# Side-chain replacements in a nanobody against a Hymenobacter regulator

The target is a winged helix-turn-helix transcriptional regulator from Hymenobacter.

Target sequence: MPVIPAEPTGVPVIDALAERIARRDQPRDTTDPRRFEPDRIRARIAEALRPLVPGRNSRGYGTMSHICYAFVEREASTTAQLAAAAGVQRIAAGHALGSLVRAGVLRWANVGTHRYYRLTRFGEDWLLALARCETPPAAPATGQ

Starting nanobody, numbered sequentially along the chain: EVQLVESGGGLVQAGGSLRLSCVASGITSGFHMMAWYRQPPGNERDWVATIAKLLIVYADSVKGRFTVSRDNAKNTLYLQMNSLEPEDTATYYCWDFDNKIWGQGTLVTVSS

Computed backbone of the complex, before any changes:
């Protein structure tokens, strides 16, 4: 194996190879000390949402990313709690939640008179990977 | 009002261990993400570790030697530091991402 440089060389092919080798040989970590800050995690979530929920504008991905990010700390949440976390009206949160359920990231169940949202198994693995700066799993096929 | 108070710092020989605590007072509600940072003398504050329900991650320089944990019932964040090296000498701070507040810091000095 060639010696892998400690810092990027600026040559994309070499830098991509170095990155792949480092991921195989070390835990999934990066050099950016700010990569685990909430805004950075939300940015990765927003980008990862584009293939899962295509056709939204940046505000829509922003809303969904705030909602997904709330589950880094929370196990279950109501529409009202998630609307507050995203800083949007309840109707807008409801639209975002519907999209996330259809995409397989979230599911819900009624507890008493309230609907509570939770991550699916895919959603947990997907969100954890994004929070850790790792490649998220592909969405499961519908009906599987 | 939310305040964070670190404790457990002190002087320790290289190879030794210390456990830092960060107690939140003023009771914050809900879930939150917490981190440890450190500021070596004459340098900027460096990230050490982050913990949330779904996420525990460490800086490369401390991985395998430091362990972050928390007790949500006591509103306390911990940092177990093992195999300490002189380069670990710093003032250690806890950070609360939700309330955007720092603690006062606790000094750790690792002697050769």
């Amino acid at each position: 194996m060639p010696v892998i440089p400690a810092e990027p060389t600026g040559v994309p092919v070499i830098d991509a190879l170095a990155e792949r080798i480092a991921r195989r040989d070390q835990p999934r970590d990066t050099t950016d000390p700010r990569r685990f800050e909430p805004d950075r995690i939300r940015a990765r979530i927003a980008e990862a949402l584009r293939p899962l929920v295509p056709g939204r504008n940046s505000r829509g991905y922003g809303t969904m990313s705030h909602i997904c990010y709330a589950f880094v700390e929370r196990e279950a949440s109501t529409t009202a709690q998630l609307a507050a976390a995203a800083g949007v009206q309840r109707i807008a949160a409801g639209h975002a939640l519907g999209s996330l359920v259809r995409a397989g990231v979230l599911r819900w169940a009624n507890v008493g008179t309230h609907r509570y949202y939770r991550l699916t198994r895919f959603g947990e693995d997907w969100l954890l990977a994004l929070a850790r700066c790792e490649t998220p799993p592909a969405a499961p096929a519908t009906g599987q | 009002e939310v305040q964070l108070v670190e404790s457990g710092g002190g002087l320790v020989q290289a190879g030794g261990s210390l456990r830092l605590s960060c107690v939140a007072s003023g009771i914050t509600s809900g879930f939150h993400m917490m981190a440890w940072y450190r500021q070596p003398p004459g340098n900027e504050r460096d990230w050490v570790a982050t913990i949330a329900k779904l996420l525990i991650v460490y800086a490369d320089s401390v991985k395998g030697r430091f362990t972050v944990s928390r007790d949500n019932a006591k509103n306390t964040l911990y940092l177990q530091m093992n195999s300490l090296e002189p380069e670990d000498t710093a003032t250690y701070y806890c950070w609360d991402f939700d309330n955007k507040i720092w603690g006062q810091g606790t000094l750790v000095t690792v002697s050769s």

All structures and binding changes here are a computational model's predictions, not experimental observations.

## Leu54Val + Leu55Ala

Problem: What happens when these neighbouring leucines in the nanobody's CDR2 are shortened?

Solution: Predicted affinity falls, and the starting design remains the parent sequence. Leu54 rests against target Val72, Leu127 and Leu128, and Leu55 against target Ala131 and Arg132. The model cannot place the mutant reliably. Shorter side chains may leave this largely hydrophobic helical surface underfilled, though either replacement could be responsible.

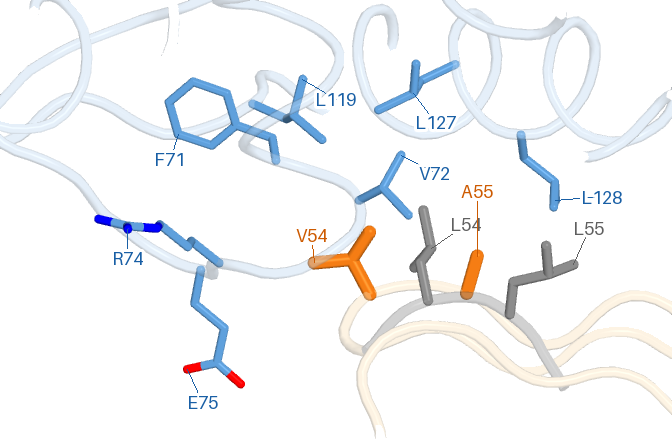
Leu54Val + Leu55Ala near target Val72, Leu127 and Leu128, with old side chains gray, new ones orange and target residues blue. Throughout, dashed lines are the polar contacts of just the one model drawn; the description keeps to bonds found in a majority of the models.

## Leu54Phe + Val57Trp

Problem: How do aromatic rings fare at these CDR2 positions?

Solution: Predicted binding is reduced, so the parent sequence stays. Val57 normally lies against target Phe36 and Arg132, while Leu54 covers the patch around target Val72. The mutant has no dependable pose. Both replacements are hydrophobic, but one or both may be too bulky.

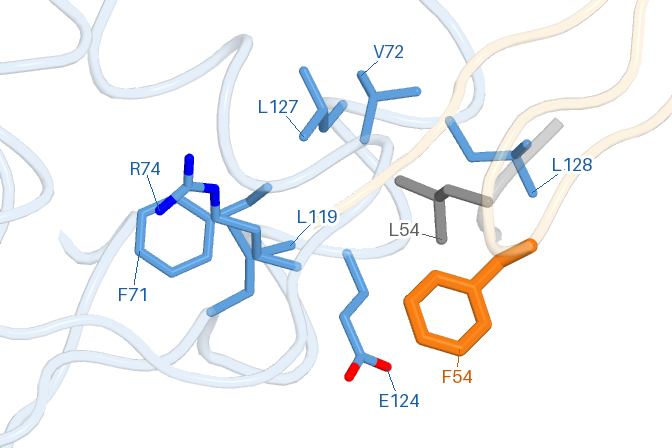
Leu54Phe, laid onto the parent's pose, near target Val72, Leu127 and Leu128.

## Ala52Gly + Phe97His

Problem: What follows from glycine in CDR2 together with histidine in CDR3?

Solution: The mutant is less likely to bind, by the model, and is dropped. In the parent sequence, Ala52 touches target Val72 and Phe97 leans on target Pro38. Glycine removes a methyl group and histidine offers a more polar ring. Either loss of nonpolar surface could explain why the placement becomes uncertain.

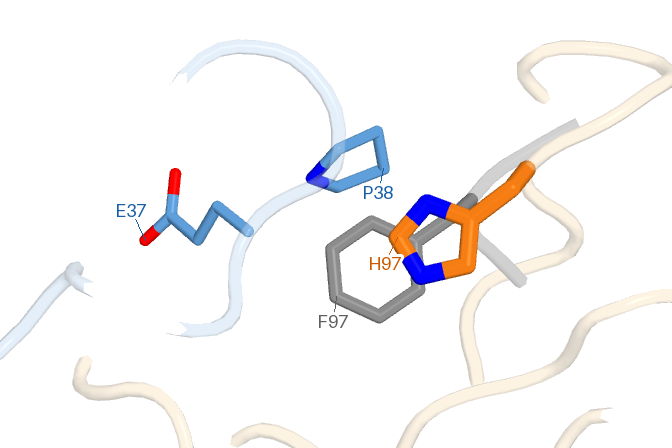
Phe97His beside target Glu37 and Pro38.

## His32Trp

Problem: What does a larger ring do at this CDR1 position?

Solution: Predicted affinity falls, and His32 is kept. Its backbone hydrogen-bonds to target Glu73, a bond tryptophan could in principle also make. The contacts therefore do not explain why the mutant lacks a reliable pose, although crowding is possible.

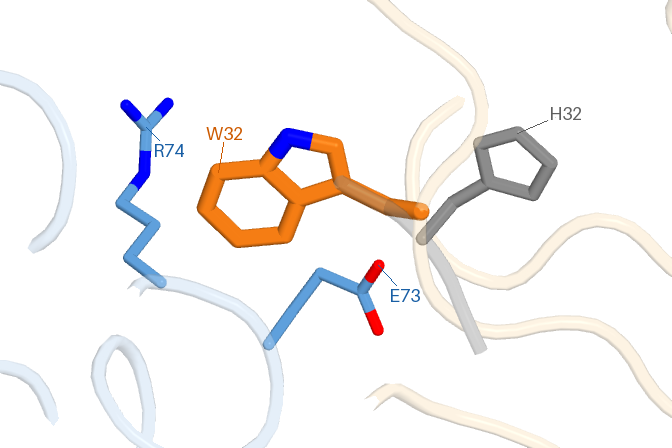
His32Trp near target Glu73 and Arg74.

## Leu54Pro + Tyr58His

Problem: How does CDR2 respond to proline and histidine?

Solution: This pair reduces predicted binding and is set aside, with no convincing pose. Tyr58 has no lasting target contact, whereas Leu54 both packs against target Val72 and shares a backbone hydrogen bond with it. Proline restricts the backbone and lacks an amide hydrogen, making it the likelier cause, though it is not tested alone.

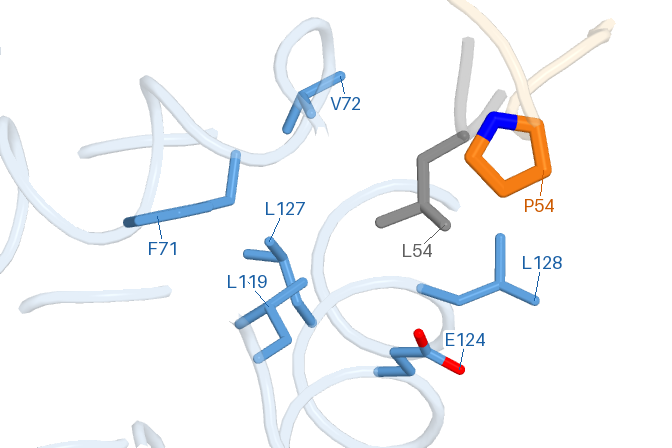
Leu54Pro, laid onto the parent's pose, near target Val72, Leu127 and Leu128.

## Lys53Arg + Leu54Gly

Problem: What comes of placing arginine beside glycine in CDR2?

Solution: By the model, binding becomes less likely, and the parent sequence stands. Lys53 forms a salt bridge with target Glu75 and contacts target Glu73. Arginine preserves the charge, but glycine removes the side chain covering target Val72, Leu127 and Leu128. The mutant's position is unresolved, and this pair alone cannot separate the effects.

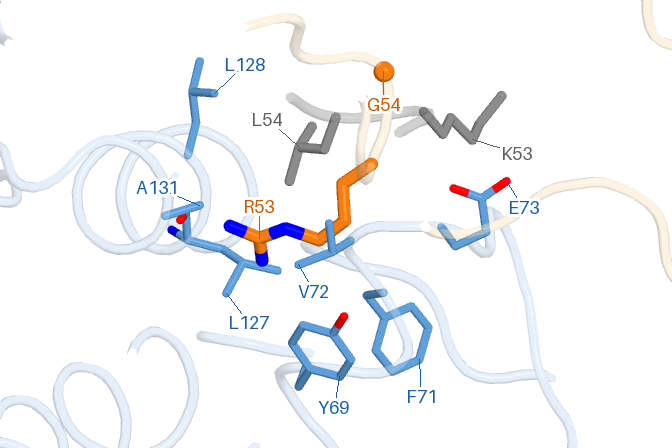
Lys53Arg + Leu54Gly, laid onto the parent's pose, near target Val72, Glu73 and Leu128.

## Leu55Gly

Problem: What if CDR2 position 55 has no side chain?

Solution: Predicted affinity falls, so leucine stays. Glycine cannot reproduce its packing against target Ala131 and Arg132, and it makes the loop more flexible. Both effects may contribute to the model's failure to settle on a pose.

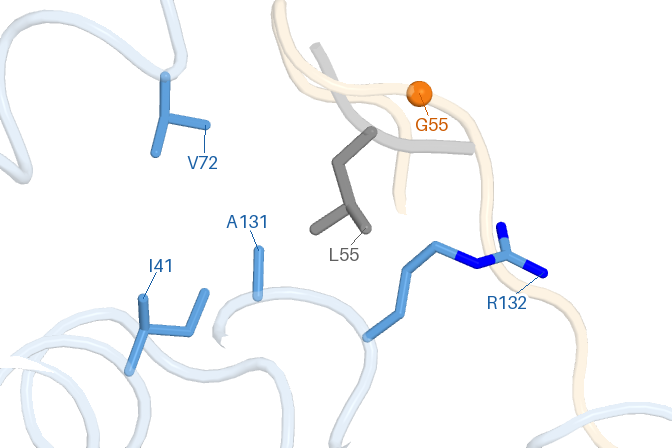
Leu55Gly, laid onto the parent's pose, near target Ala131 and Arg132.

## Tyr58Leu

Problem: What does exchanging this CDR2 ring for a branched chain do?

Solution: Predicted binding is essentially unchanged, and the parent sequence is retained. The pose shifts, but neither tyrosine nor leucine touches the target consistently, which probably explains the tolerance.

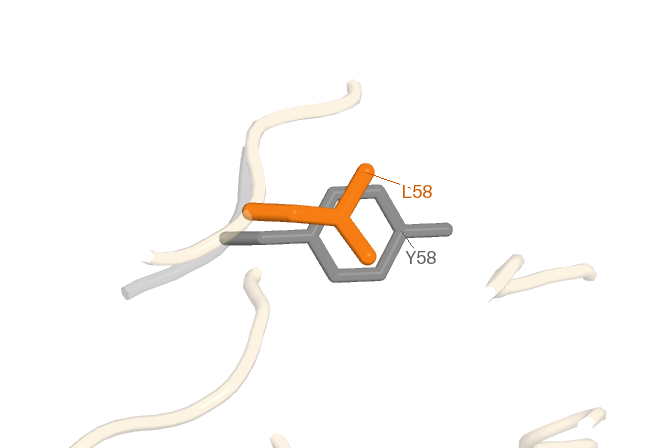
Tyr58Leu, with no target residue close enough to be drawn.

## Val57Asn

Problem: How does a polar amide fare at CDR2 position 57?

Solution: The model finds this mutant less likely to bind, and it is discarded. Valine sits against target Phe36 and Arg132, while the asparagine version cannot be positioned with confidence. An amide is costly to take out of water and is probably a poorer partner for the phenyl ring.

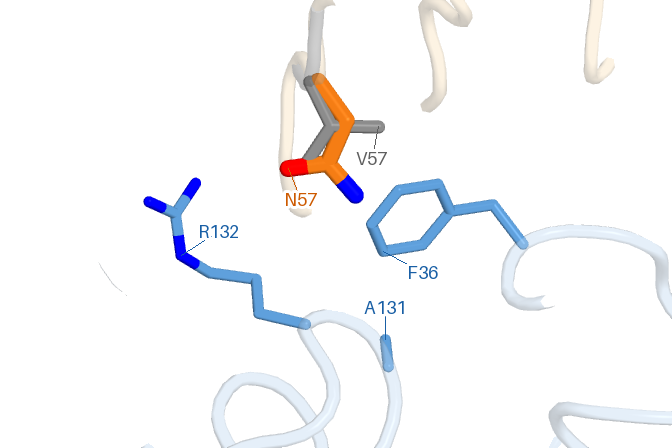
Val57Asn, laid onto the parent's pose, near target Phe36 and Arg132.

## Leu55Thr

Problem: What is the effect of threonine at CDR2 position 55?

Solution: Predicted binding is reduced, and the replacement is not kept. No reliable pose emerges. Threonine is shorter and more polar than leucine, so, like glycine, it may fail to cover target Ala131 and Arg132.

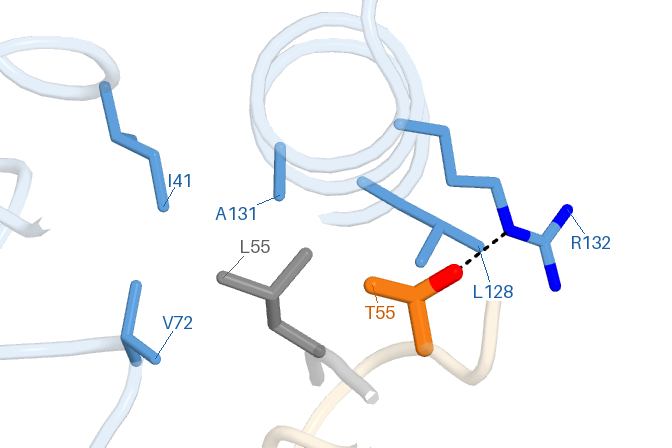
Leu55Thr near target Val72, Ala131 and Arg132.

## Lys53Asp

Problem: What happens when this CDR2 charge is reversed?

Solution: Predicted affinity falls, leaving the parent sequence in place. Lysine lies along target Glu73 and Glu75 and pairs with the latter. Aspartate would bring a shorter, negative side chain to this acidic loop, plausibly explaining the loss of a well-defined pose.

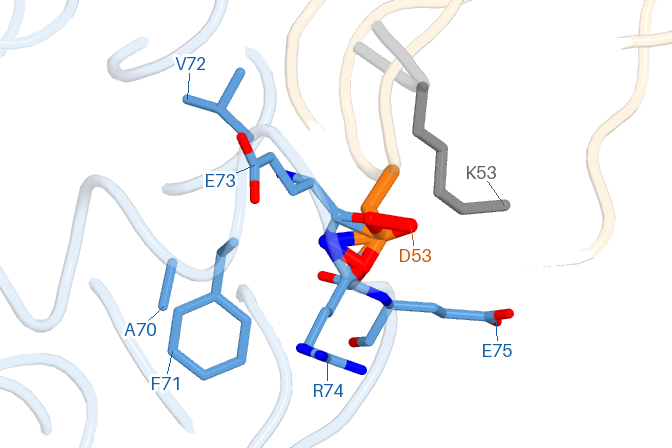
Lys53Asp near target Glu73, Arg74 and Glu75.

## Leu55Trp

Problem: How does a large side chain fare at CDR2 position 55?

Solution: Binding is less likely, by the model, and Leu55 remains. The tryptophan mutant has no trustworthy placement. Since smaller residues also lose ground, the site by target Ala131 and Arg132 seems to favor leucine's particular size and shape.

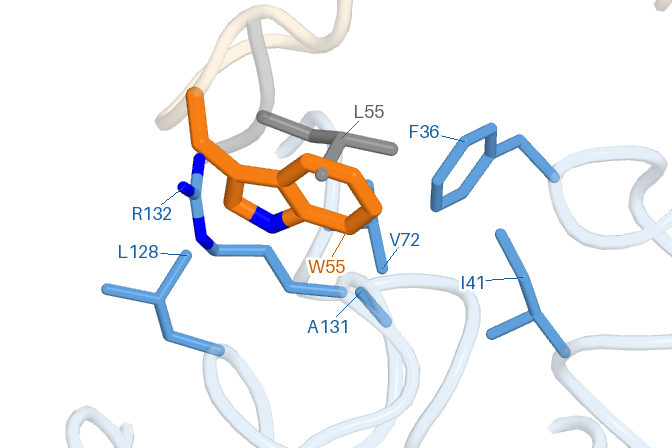
Leu55Trp, laid onto the parent's pose, near target Leu128, Ala131 and Arg132.

## Ile56Lys

Problem: What does a positive charge do at CDR2 position 56?

Solution: Predicted affinity rises, and this mutant becomes the parent sequence. The backbone of Ile56 hydrogen-bonds to target Arg132, whereas Lys56 only grazes that residue, and the nanobody's Leu55 also loses its contact with it. These contact changes do not explain the gain.

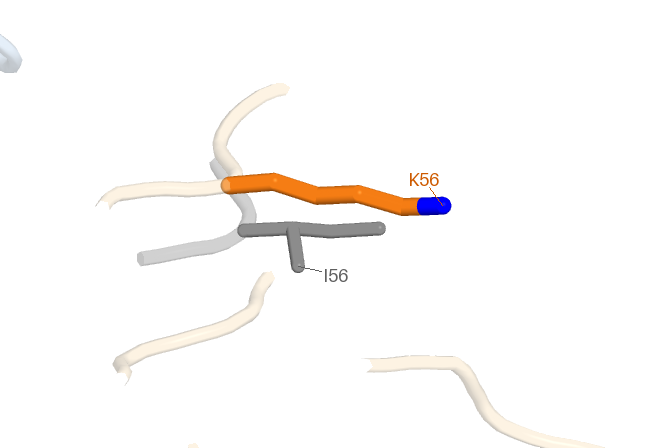
Ile56Lys, with no target residue close enough to be drawn.

## Lys53Arg

Problem: With Lys56 in place, what does arginine do at CDR2 position 53?

Solution: Predicted binding is improved, and the parent sequence now carries Lys56 and Arg53. Lysine's salt bridge to target Glu75 disappears. Arginine instead hydrogen-bonds to the backbone of target Phe71, Glu73 and Arg74, packs along target Glu73 and Glu75, and retains its own backbone bond to Glu73. Its broad guanidinium group seems well suited to the loop's carbonyls. This points to glycine as the trouble in Lys53Arg + Leu54Gly, although that mutant lacks Lys56.

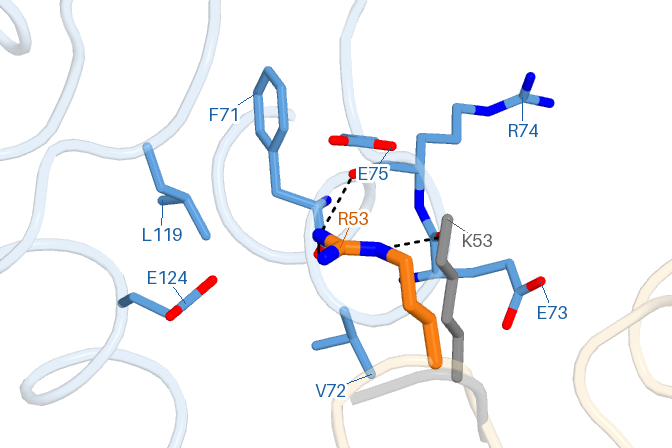
Lys53Arg beside target Phe71, Glu73, Arg74 and Glu75.

## Leu54Gln

Problem: How does glutamine compare with leucine at CDR2 position 54?

Solution: Predicted affinity falls sharply, and the parent sequence is unchanged. Here Leu54 packs against target Val72 and Glu124 and keeps its backbone bond to Val72. With glutamine, the model finds no secure pose. The residues are similar in size, suggesting that leucine's nonpolar, branched tip matters.

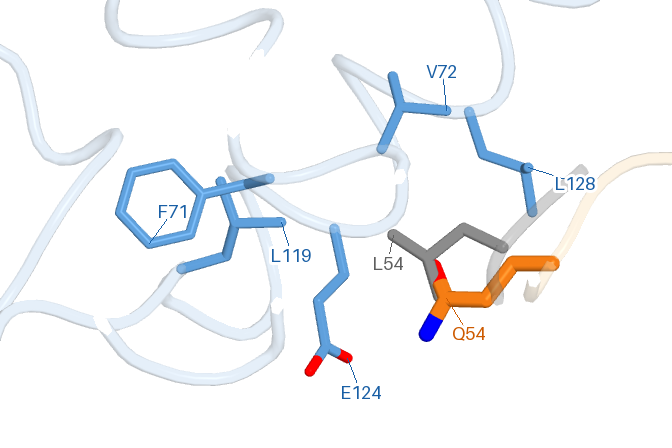
Leu54Gln near target Val72, Glu124 and Leu128.

## Ser29Asp + Asp98Arg

Problem: What follows from adding a negative charge in CDR1 and reversing one in CDR3?

Solution: Predicted binding is greatly improved, and both replacements join the parent sequence. Neither original residue holds a steady target contact. Now Asp29 forms a salt bridge with target Arg74, and Arg98 with target Glu73, although Arg98 also comes near the like-charged Arg74. Charge complementarity probably helps, but neither replacement is tested alone.

The pose also shifts. Nanobody Met33 gains packing on target Pro38 and a backbone bond to target Glu73, and framework Trp47 reaches target Pro33. Meanwhile, nanobody Arg53 loses its hydrogen bonds to Glu73, and Leu55 loses contact with target Val72.

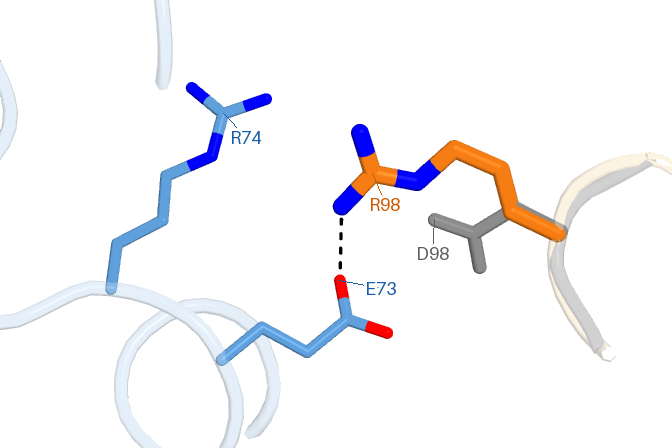
Asp98Arg near target Glu73 and Arg74, with the old binder laid onto the new pose.

## Ala52Leu + Phe97Glu

Problem: What do extra bulk in CDR2 and an acid in CDR3 do together?

Solution: The mutant is far less likely to bind, by the model, and is not carried forward. In the parent sequence, Ala52 sits against target Val72 and Phe97 against target Glu37 and Pro38. Leucine may crowd the former site, while glutamate removes the ring and could repel Glu37. With paired replacements and no reliable pose, the cause stays open.

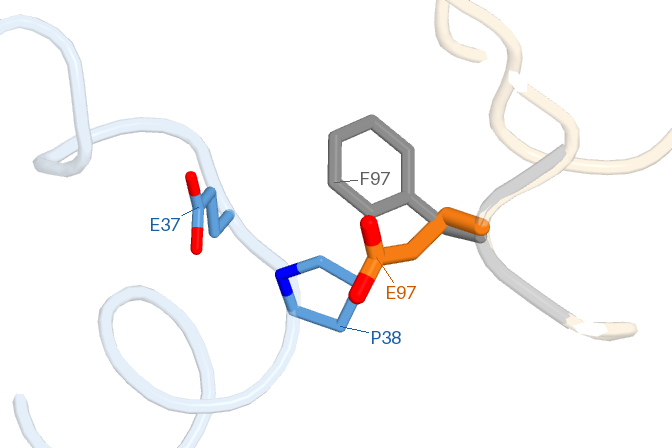
Phe97Glu, laid onto the parent's pose, near target Glu37 and Pro38.

## Leu55Tyr

Problem: How does tyrosine fare at CDR2 position 55?

Solution: Predicted affinity falls steeply, so the parent sequence holds. Leucine contacts target Ala131 and Arg132, whereas tyrosine contacts target Val72, Leu128 and Ala131 in a shifted pose. Nanobody Val57 gains packing on target Arg132, and Asp60 a salt bridge with target Arg35. However, nanobody Met33, Trp47 and Phe97 lose contact with target Pro38, Pro33 and Glu37, respectively. The ring appears to be accommodated at the expense of packing elsewhere.

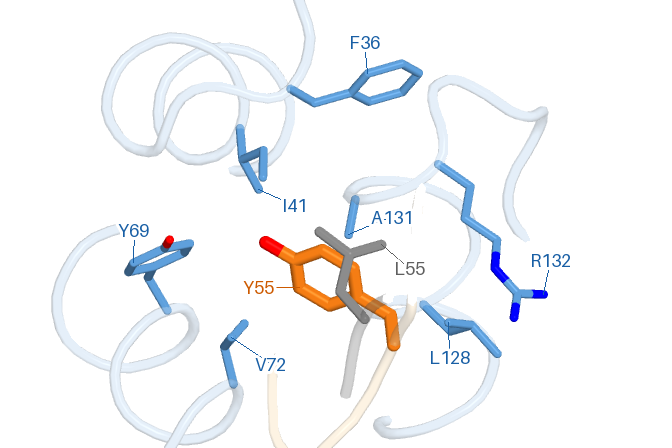
Leu55Tyr near target Val72, Leu128, Ala131 and Arg132.

## The resulting design

The best design carries Ser29Asp + Lys53Arg + Ile56Lys + Asp98Arg. Its predicted binding is greatly improved over the start, and its interface is modelled with confidence.

Final sequence: EVQLVESGGGLVQAGGSLRLSCVASGITDGFHMMAWYRQPPGNERDWVATIARLLKVYADSVKGRFTVSRDNAKNTLYLQMNSLEPEDTATYYCWDFRNKIWGQGTLVTVSS

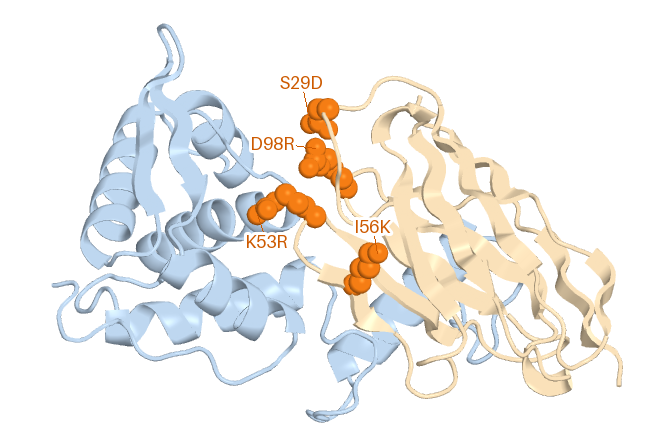
The final complex, with the target pale blue, the binder pale orange and side chains that differ from the start as orange spheres.

## What this target wants from a binder

The predictions favor aliphatic CDR2 side chains against the target's helices: Leu54 on Val72, Leu127 and Leu128, and Leu55 on Ala131 and Arg132. Position 55 loses predicted affinity with smaller and aromatic residues alike. Every mutant altering position 54 also loses, though only glutamine is tested alone.

Along target residues 71 to 75, the predictions favor hydrogen bonds and matched charges. Binder Arg53 engages the backbone, while Asp29 and Arg98, supported only as a pair, meet target Arg74 and Glu73.

Binder Met33, Trp47, Val57 and Phe97 cover the target surface around Pro33, Phe36 and Pro38, and Ala52 sits on target Val72. Evidence for keeping Ala52 and Phe97 comes only from paired replacements. Lys56 is favored for reasons the contacts leave unclear, and position 58 tolerates leucine. The predictions argue against tryptophan at 32, aspartate at 53, the tested polar residues at 54, 55 and 57, and new contacts gained at the cost of existing packing.